The target is an OsmC family peroxiredoxin from an Acidobacteriota bacterium.

Target sequence: MDDEQGNSGAKPIELALLALGGCTGFDVITILRKMRQPVVGYDIELHAQQRSEPPRVFTHVTIKHKLSGRIKPEALEKAIHLSETRYCSVSAMIAKTAKIETTFEIIPETEAAGE

Starting nanobody, numbered sequentially along its chain: QVQLQESGGGLVQAGGSLRLSCAASGSISSDNIMTWYRQAPGKQREWVATMDDDGDTQYASSVEGRFTLSRDNAKNTVYLQMNSLKPEDTAVYYCNLFQRMIDYWGQGTQVTVSS

The two are predicted to dock like this:
């Protein structure tokens, strides 16, 4: 994301990618809390490829959910699945033109997340 | 629209049993999460037990081993079997249904455990 070496600021297409992260992240954390999965830390890594010719829509998007806490992998898989298939409107919109690949990582509680 | 109706509360002697019911009506999703909370006079509402859409259950430590959740999917009803009741279990018990990112609440049912 270090596109700020210049003076460009966030491009509109980058805001769409951030919106995806915010949307699915909100779903996942909300569902996990309802499933009584204590989350200590949560980051989402997002990467996207765009079409080479205009309009340069996303063609591939990867999402990595990085969580720390006492979280069952199957609970996280369910929360992600529900977000992507039922609840996340941004994911549904982007999926019309892009393949979305989602992974996750659960970091053991023995290290509390820093910043 | 979803409506919840709790029932089964009442007065019981310590060591006794009660079964609470939470019947849901309206548009019920199969991926819902049903939760019981309770609130004693002058105290904050506390979590009691949760059942996810897969039937997995979790219990607060204060009730584990004494309370059991079960579900009748045909009736959209969740039951809380409360055994070995103690005066400390006296509270208004509330049912919560979480589906489609929305919380629905019942009006509560009073449980009073006398010595």
């Amino acid at each position: 994301m270090d596109d700020e070496q210049g003076n460009s600021g966030a491009k509109p297409i980058e805001l769409a990618l951030l919106a995806l992260g915010g949307c699915t992240g909100f779903d996942v954390i909300t569902i996990l809390r309802k499933m009584r999965q204590p989350v200590v830390g949560y980051d989402i890594e997002l990467h996207a490829q765009q079409r080479s010719e205009p309009p340069r829509v996303f063609t591939h998007v990867t999402i990595k959910h990085k969580l720390s806490g006492r979280i069952k992998p199957e609970a996280l898989e369910k929360a992600i699945h529900l977000s992507e298939t039922r609840y996340c409107s941004v994911s549904a919109m982007i999926a019309k033109t892009a393949k979305i690949e989602t992974t996750f990582e659960i970091i053991p509680e023995t290290e509390a997340a820093g910043e | 629209q979803v409506q919840l109706q709790e029932s089964g509360g009442g007065l019981v002697q310590a060591g006794g049993s009660l079964r609470l019911s939470c019947a849901a009506s309206g548009s019920i999703s199969s991926d819902n999460i049903m939760t019981w909370y309770r609130q004693a006079p002058g105290k904050q509402r506390e979590w009691v037990a949760t059942m996810d859409d897969d039937g997995d259950t979790q219990y607060a430590s204060s009730v584990e081993g004494r309370f059991t959740l079960s579900r009748d999917n045909a009736k959209n009803t969740v039951y809380l079997q409360m055994n070995s009741l103690k005066p400390e279990d006296t509270a208004v018990y509330y049912c919560n249904l979480f589906q489609r990112m929305i919380d629905y609440w019942g009006q509560g049912t009073q449980v009073t455990v006398s010595s």

All structures and binding effects here are computed rather than measured, so they could be mistaken.

## Candidate 1

With glutamate in place of the nanobody's Gln58 and leucine in place of Gln99, does predicted binding go down? No, it goes up, and both substitutions carry forward.

In CDR2, Gln58 lies against the target's Arg36 and hydrogen-bonds to the backbone of Met35. Glutamate keeps the Arg36 contact and trades that bond for one to Gln37, plus a salt bridge with Lys72. A negative charge plausibly suits this basic patch. Position 99, in CDR3, makes no lasting contact either way, though its contribution can't be separated out.

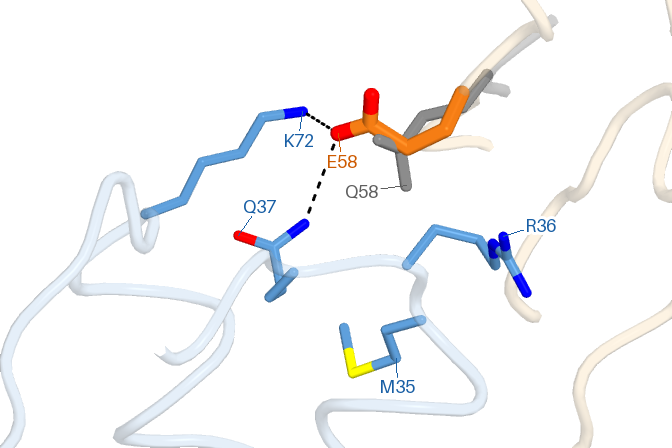
Glutamate in place of Gln58 near Met35, Arg36, Gln37 and Lys72, with the old side chain gray, the new one orange and target residues blue. In every panel, a dashed line is a polar contact in that particular model; a bond that most other predictions lack is treated as absent in the text.

## Candidate 2

Do leucine in place of Asp52 and glutamate in place of Asp54 raise predicted binding? They don't; they lower it sharply.

Both CDR2 aspartates form salt bridges with the target's Lys78. Leucine gives up the charge and settles against the target's Met35, while glutamate keeps the charge but finds no stable partner. Its extra length may put the carboxylate in the wrong place.

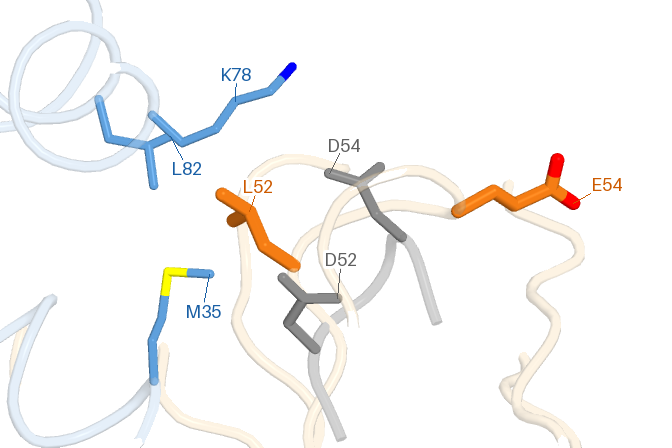
Leucine in place of Asp52 and glutamate in place of Asp54, near the target's Met35, Lys78 and Leu82.

## Candidate 3

True or false: asparagine in place of Ile33 and leucine in place of Glu58 would boost predicted affinity? False; it falls steeply, and no reliable binding arrangement emerges.

In the best design so far, CDR1's Ile33 rests on the target's Lys34 and Met35. Asparagine puts a polar group in that greasy spot, while leucine cannot make Glu58's hydrogen bond or salt bridge. Either mismatch could be responsible.

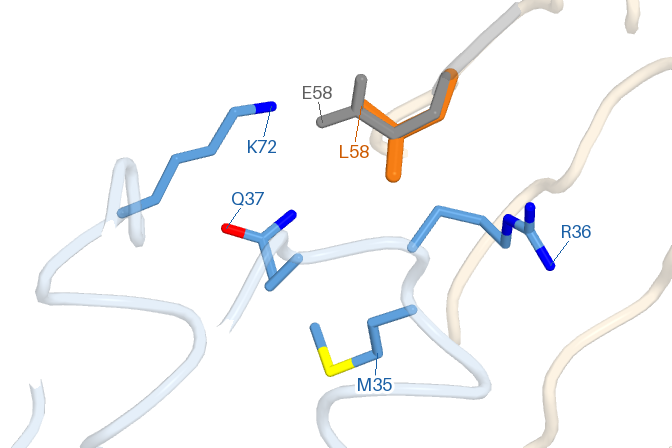
Leucine in place of Glu58, overlaid on the earlier design's pose, near the target's Met35, Arg36, Gln37 and Lys72.

## Candidate 4

After putting glutamine in place of both Ser30 and Phe98, does predicted binding drop? Yes, a long way, leaving the nanobody's placement uncertain.

Ser30, in CDR1, only grazes the target's Arg86. Phe98, in CDR3, leans on the target's Lys34, whose long hydrocarbon stem is a good partner for a ring. Losing that ring is the likelier problem, but the two changes aren't tested apart.

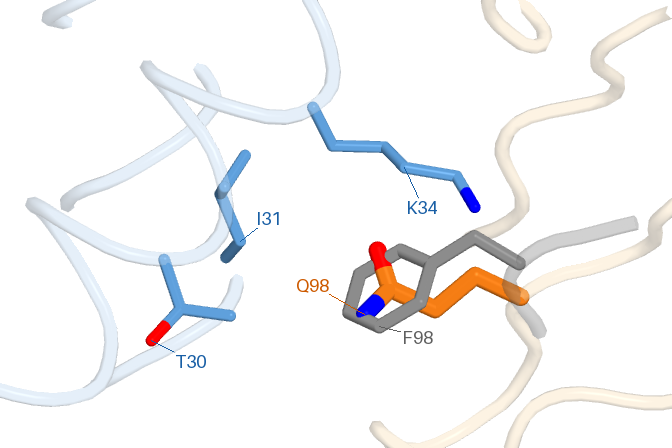
Glutamine in place of Phe98, near the target's Thr30, Ile31 and Lys34.

## Candidate 5

Do leucine in place of Asp56 and glutamate in place of Thr57 strengthen predicted binding? They do, and both join the best design so far.

Asp56 has no stable contact, whereas leucine reaches the target's Met35 and Lys72. This seems to give CDR2 a useful hydrophobic foothold. Position 57 only brushes Lys72 before and after, although glutamate's charge could help near a lysine.

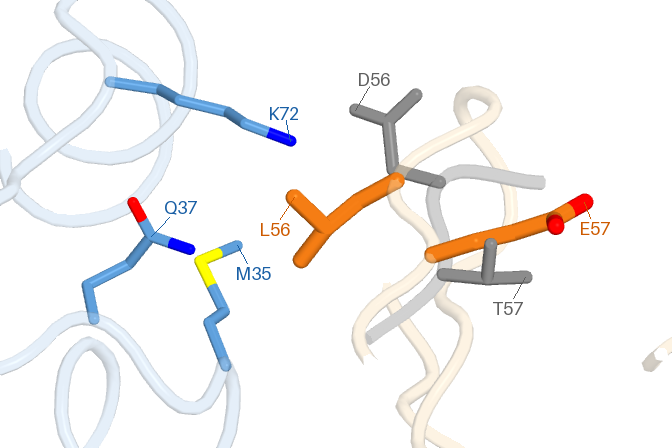
Leucine in place of Asp56 and glutamate in place of Thr57, near the target's Met35, Gln37 and Lys72.

## Candidate 6

True or false: leucine in place of Asp31 and glutamine in place of Asp52 would improve predicted affinity? False; it goes far down.

At CDR1 position 31, leucine keeps aspartate's contact with the target's Leu82 but loses its salt bridge with Arg86. Gln52 touches the target's Met35 and reduces the Lys78 salt bridge to a hydrogen bond. The nanobody's Leu56 also slips off Met35. The added nonpolar contact apparently cannot pay for two lost charge pairs.

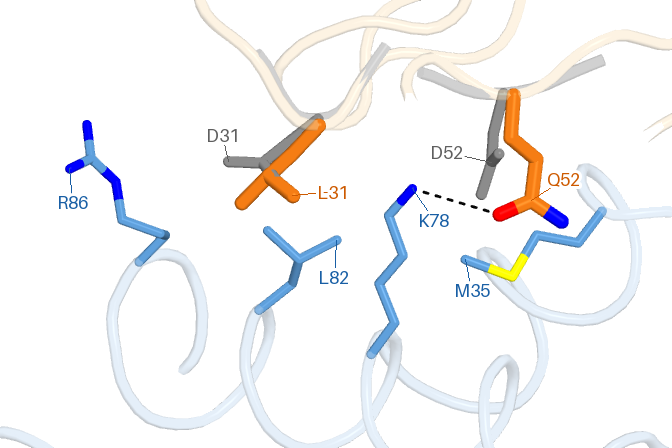
Leucine in place of Asp31 and glutamine in place of Asp52, near the target's Met35, Lys78, Leu82 and Arg86.

## Candidate 7

With isoleucine in place of Leu56 and glutamine in place of Glu58, does predicted binding weaken? Yes, greatly.

Isoleucine, which branches closer to the backbone, touches the target's Glu74 instead of Met35 and Lys72. Gln58 stays against the target's Arg36 but loses the bonds to Gln37 and Lys72. Both substitutions look conservative, yet each lets go of Lys72. The nanobody's Arg100 gains contact with the target's Tyr87, evidently too little to compensate.

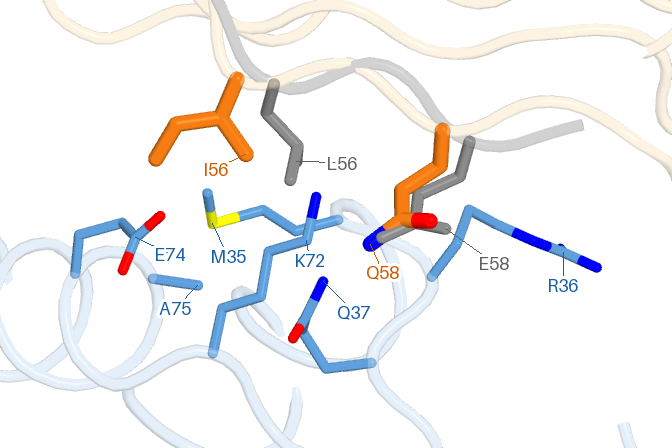
Glutamine in place of Glu58 and isoleucine in place of Leu56, near the target's Met35, Arg36, Gln37, Lys72, Glu74 and Ala75.

## Candidate 8

Do aspartate in place of the nanobody's Thr35 and serine in place of Arg100 raise predicted binding? They don't; they lower it.

Position 35, in CDR1, only skims the target's Lys34, and aspartate forms no salt bridge there. In CDR3, Arg100's glancing contact with the target's Tyr87 becomes a backbone hydrogen bond from Ser100. The nanobody's Tyr37 also gains a hydrogen bond to the target's Arg36. These contacts don't explain the decline.

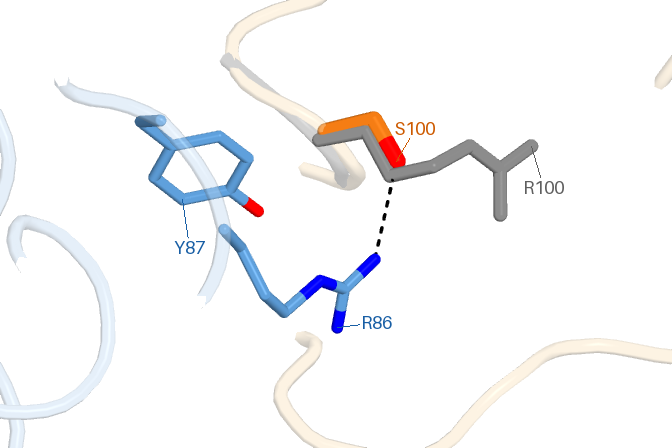
Serine in place of Arg100, near the target's Arg86 and Tyr87.

## Candidate 9

True or false: glutamine in place of Leu99 and phenylalanine in place of Met101 would boost predicted affinity? True, it goes up, and both are kept.

Met101, in CDR3, lies against the target's Thr30, Ile31 and Tyr87. Phenylalanine holds all three and adds Phe26 and Asp27, so a broad ring seems to suit this partly aromatic helical surface. Position 99 returns to its original glutamine, still without a lasting contact.

Elsewhere, the nanobody's Asp31 gains a hydrogen bond to the target's Tyr87, its Asp52 meets Met35, and its Leu56 reaches Glu74. The benefit may therefore be spread across the interface.

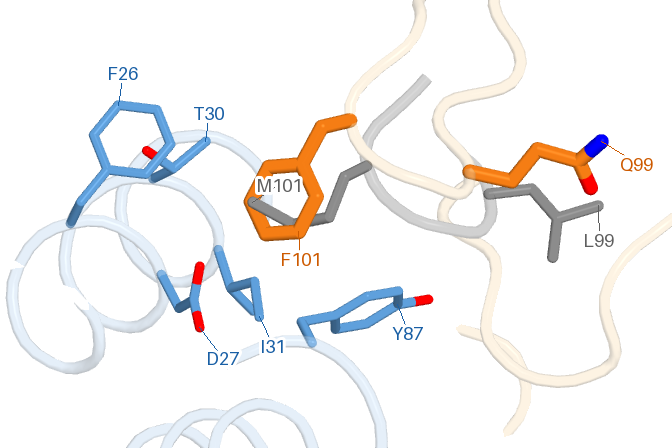
Phenylalanine in place of Met101 and glutamine in place of Leu99, with the target's Phe26, Asp27, Thr30, Ile31 and Tyr87.

## Candidate 10

After putting aspartate in place of Leu56 and glutamine in place of Glu58, does predicted binding fall? Yes, by a wide margin.

Both positions revert to their starting residues. Leu56 now covers the target's Met35, Lys72, Glu74 and Ala75, and aspartate holds none of them. Gln58 keeps the target's Arg36 and regains the Met35 backbone bond, but loses Gln37 and Lys72. The loosening seems to spread: the nanobody's Ile33 and Asp52 leave Met35, and Glu57 loses a backbone hydrogen bond to Lys72.

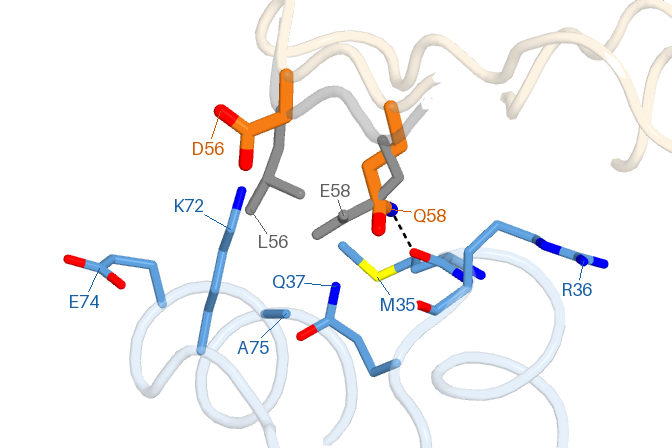
Glutamine in place of Glu58 and aspartate in place of Leu56, near the target's Met35, Arg36, Gln37, Lys72, Glu74 and Ala75.

## Candidate 11

Do proline in place of Leu56 and methionine in place of Phe98 improve predicted binding? They don't; it ends up much weaker.

Of leucine's four target partners, proline keeps only Glu74. Its short ring also constrains the loop, perhaps explaining why neighboring Glu57 loses its backbone bond to the target's Lys72. Met98 still rests on the target's Lys34, and the nanobody's Asn96 adds a hydrogen bond there, so the visible damage centers on CDR2.

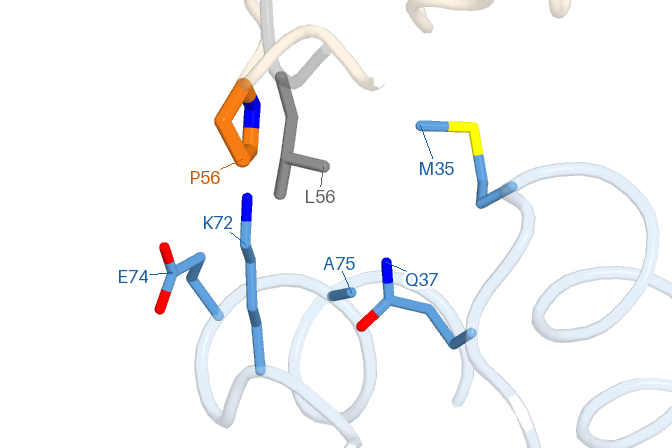
Proline in place of Leu56, near the target's Met35, Gln37, Lys72, Glu74 and Ala75.

## Candidate 12

True or false: histidine in place of Arg100 and glutamine in place of Asp103 would increase predicted affinity? False; it plunges, with no dependable model of the complex.

Arg100 has only a light contact with the target's Tyr87, but Asp103, also in CDR3, forms a salt bridge with the target's Lys34. Neutral glutamine cannot reproduce that pairing, which makes it the more obvious suspect without clearing histidine.

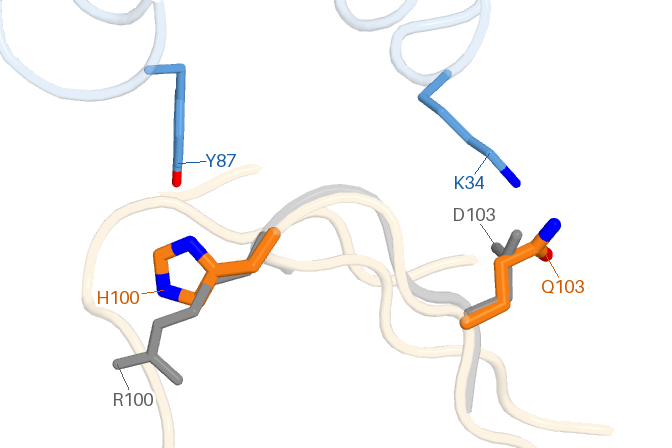
Glutamine in place of Asp103 and histidine in place of Arg100, overlaid on the earlier design's pose, near the target's Lys34 and Tyr87.

## Candidate 13

With valine in place of Leu56 and asparagine in place of Phe98, does predicted binding go down? Yes, drastically, and the nanobody finds no convincing position.

Valine is probably too short to span the target's Met35, Lys72, Glu74 and Ala75 as leucine does. Asparagine offers little nonpolar surface for the target's Lys34. Two packing sites shrink together, so neither can take the blame alone.

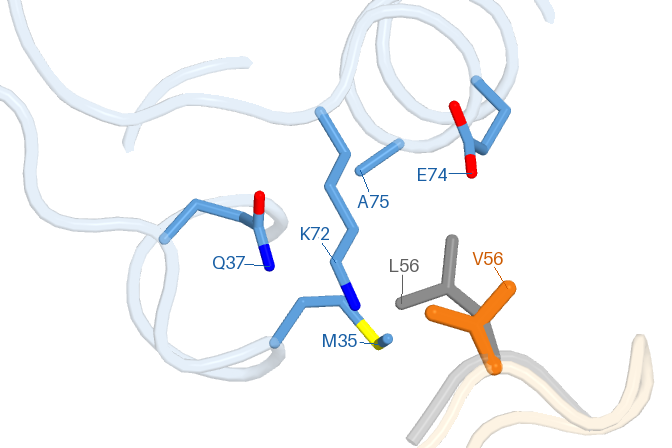
Valine in place of Leu56, overlaid on the earlier design's pose, near the target's Met35, Gln37, Lys72, Glu74 and Ala75.

## Candidate 14

Do methionine in place of Asp54 and tyrosine in place of Asp103 raise predicted binding? They don't; it drops heavily, and the modelled complex is unreliable.

The aspartates pair with the target's Lys78 and Lys34, respectively. Both replacements are larger and uncharged, so the likely cost is a salt bridge from each of two loops.

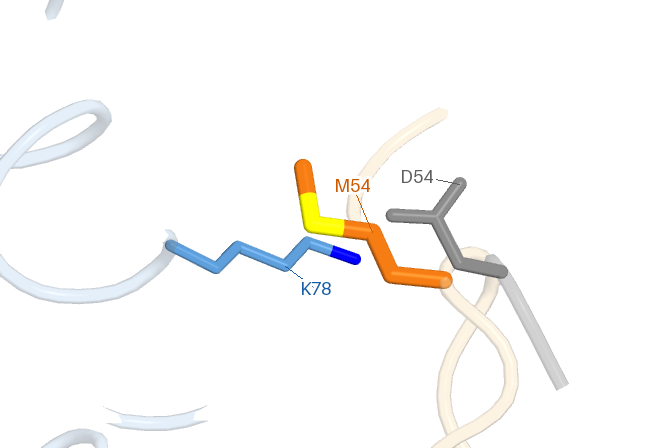
Methionine in place of Asp54, overlaid on the earlier design's pose, near the target's Lys78.

## Candidate 15

True or false: valine in place of Ile33 and alanine in place of Asp103 would boost predicted affinity? False; it falls a long way.

The nanobody adopts a different pose. Where Ile33 rested on the target's Lys34 and Met35, valine only grazes Pro38, Val39 and Val40. Ala103 brushes the same Val40, with the Lys34 salt bridge gone. Trimming two of Lys34's partners together may leave too little to hold the original position.

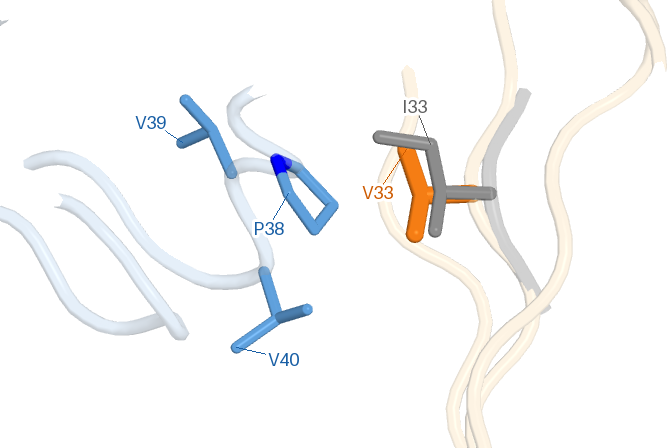
Valine in place of Ile33, with the old binder overlaid on the new pose, near the target's Pro38, Val39 and Val40.

## Candidate 16

After putting aspartate in place of Leu56 and methionine in place of Phe101, does predicted binding decline? Yes, it does.

Asp56 again loses all four of leucine's contacts. Methionine reaches the same five target residues as phenylalanine, and the nanobody's Phe98 picks up the target's Thr30. However, the nanobody's Asp31 loses its bond to Tyr87, its Asp52 leaves Met35, and its Glu57 loses the backbone bond to Lys72. The setback is smaller than candidate 10's, suggesting that alongside Asp56, giving up Glu58 costs more than giving up Phe101.

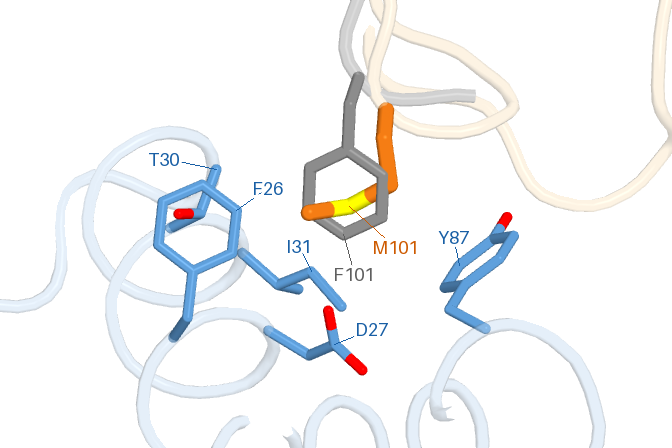
Methionine in place of Phe101, near the target's Phe26, Asp27, Thr30, Ile31 and Tyr87.

## What this target wants

The best design overall is candidate 9, with a confidently modelled interface and far better predicted binding than the start. It differs from the starting nanobody at Leu56, Glu57, Glu58 and Phe101.

Its sequence: QVQLQESGGGLVQAGGSLRLSCAASGSISSDNIMTWYRQAPGKQREWVATMDDDGLEEYASSVEGRFTLSRDNAKNTVYLQMNSLKPEDTAVYYCNLFQRFIDYWGQGTQVTVSS

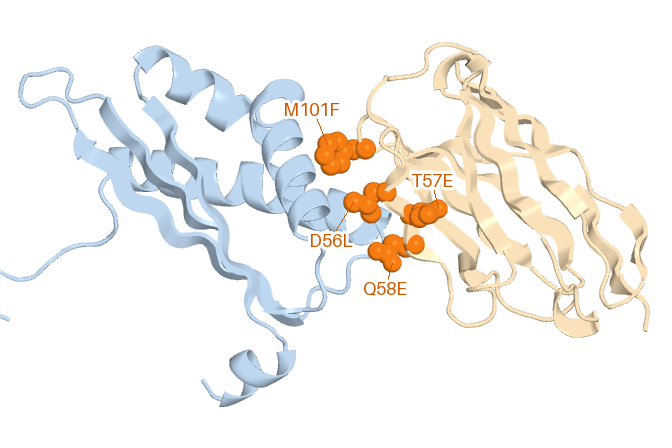
The whole final complex, with the target pale blue, the nanobody pale orange and side chains that differ from the start as orange spheres.

The predictions favor acidic side chains facing the target's lysines and arginines: the nanobody's Asp31 for Arg86, Asp52 through Asp54 for Lys78, Glu58 for Lys72, and Asp103 for Lys34.

Between those charges, they favor well-fitted hydrophobic residues. The nanobody's Ile33 and Phe98 rest on the target's Lys34, its framework Trp47 on Arg36, and its Leu56 on the patch around Met35 and Lys72. At position 101, phenylalanine appears preferable to methionine for the surface around the target's Phe26 and Tyr87.

Because substitutions come in pairs, single-position preferences remain inferences. Still, the predictions argue against neutralizing the salt bridges, lengthening Asp54, making Ile33 or Phe98 smaller or polar, or replacing Leu56, even with a close relative such as isoleucine.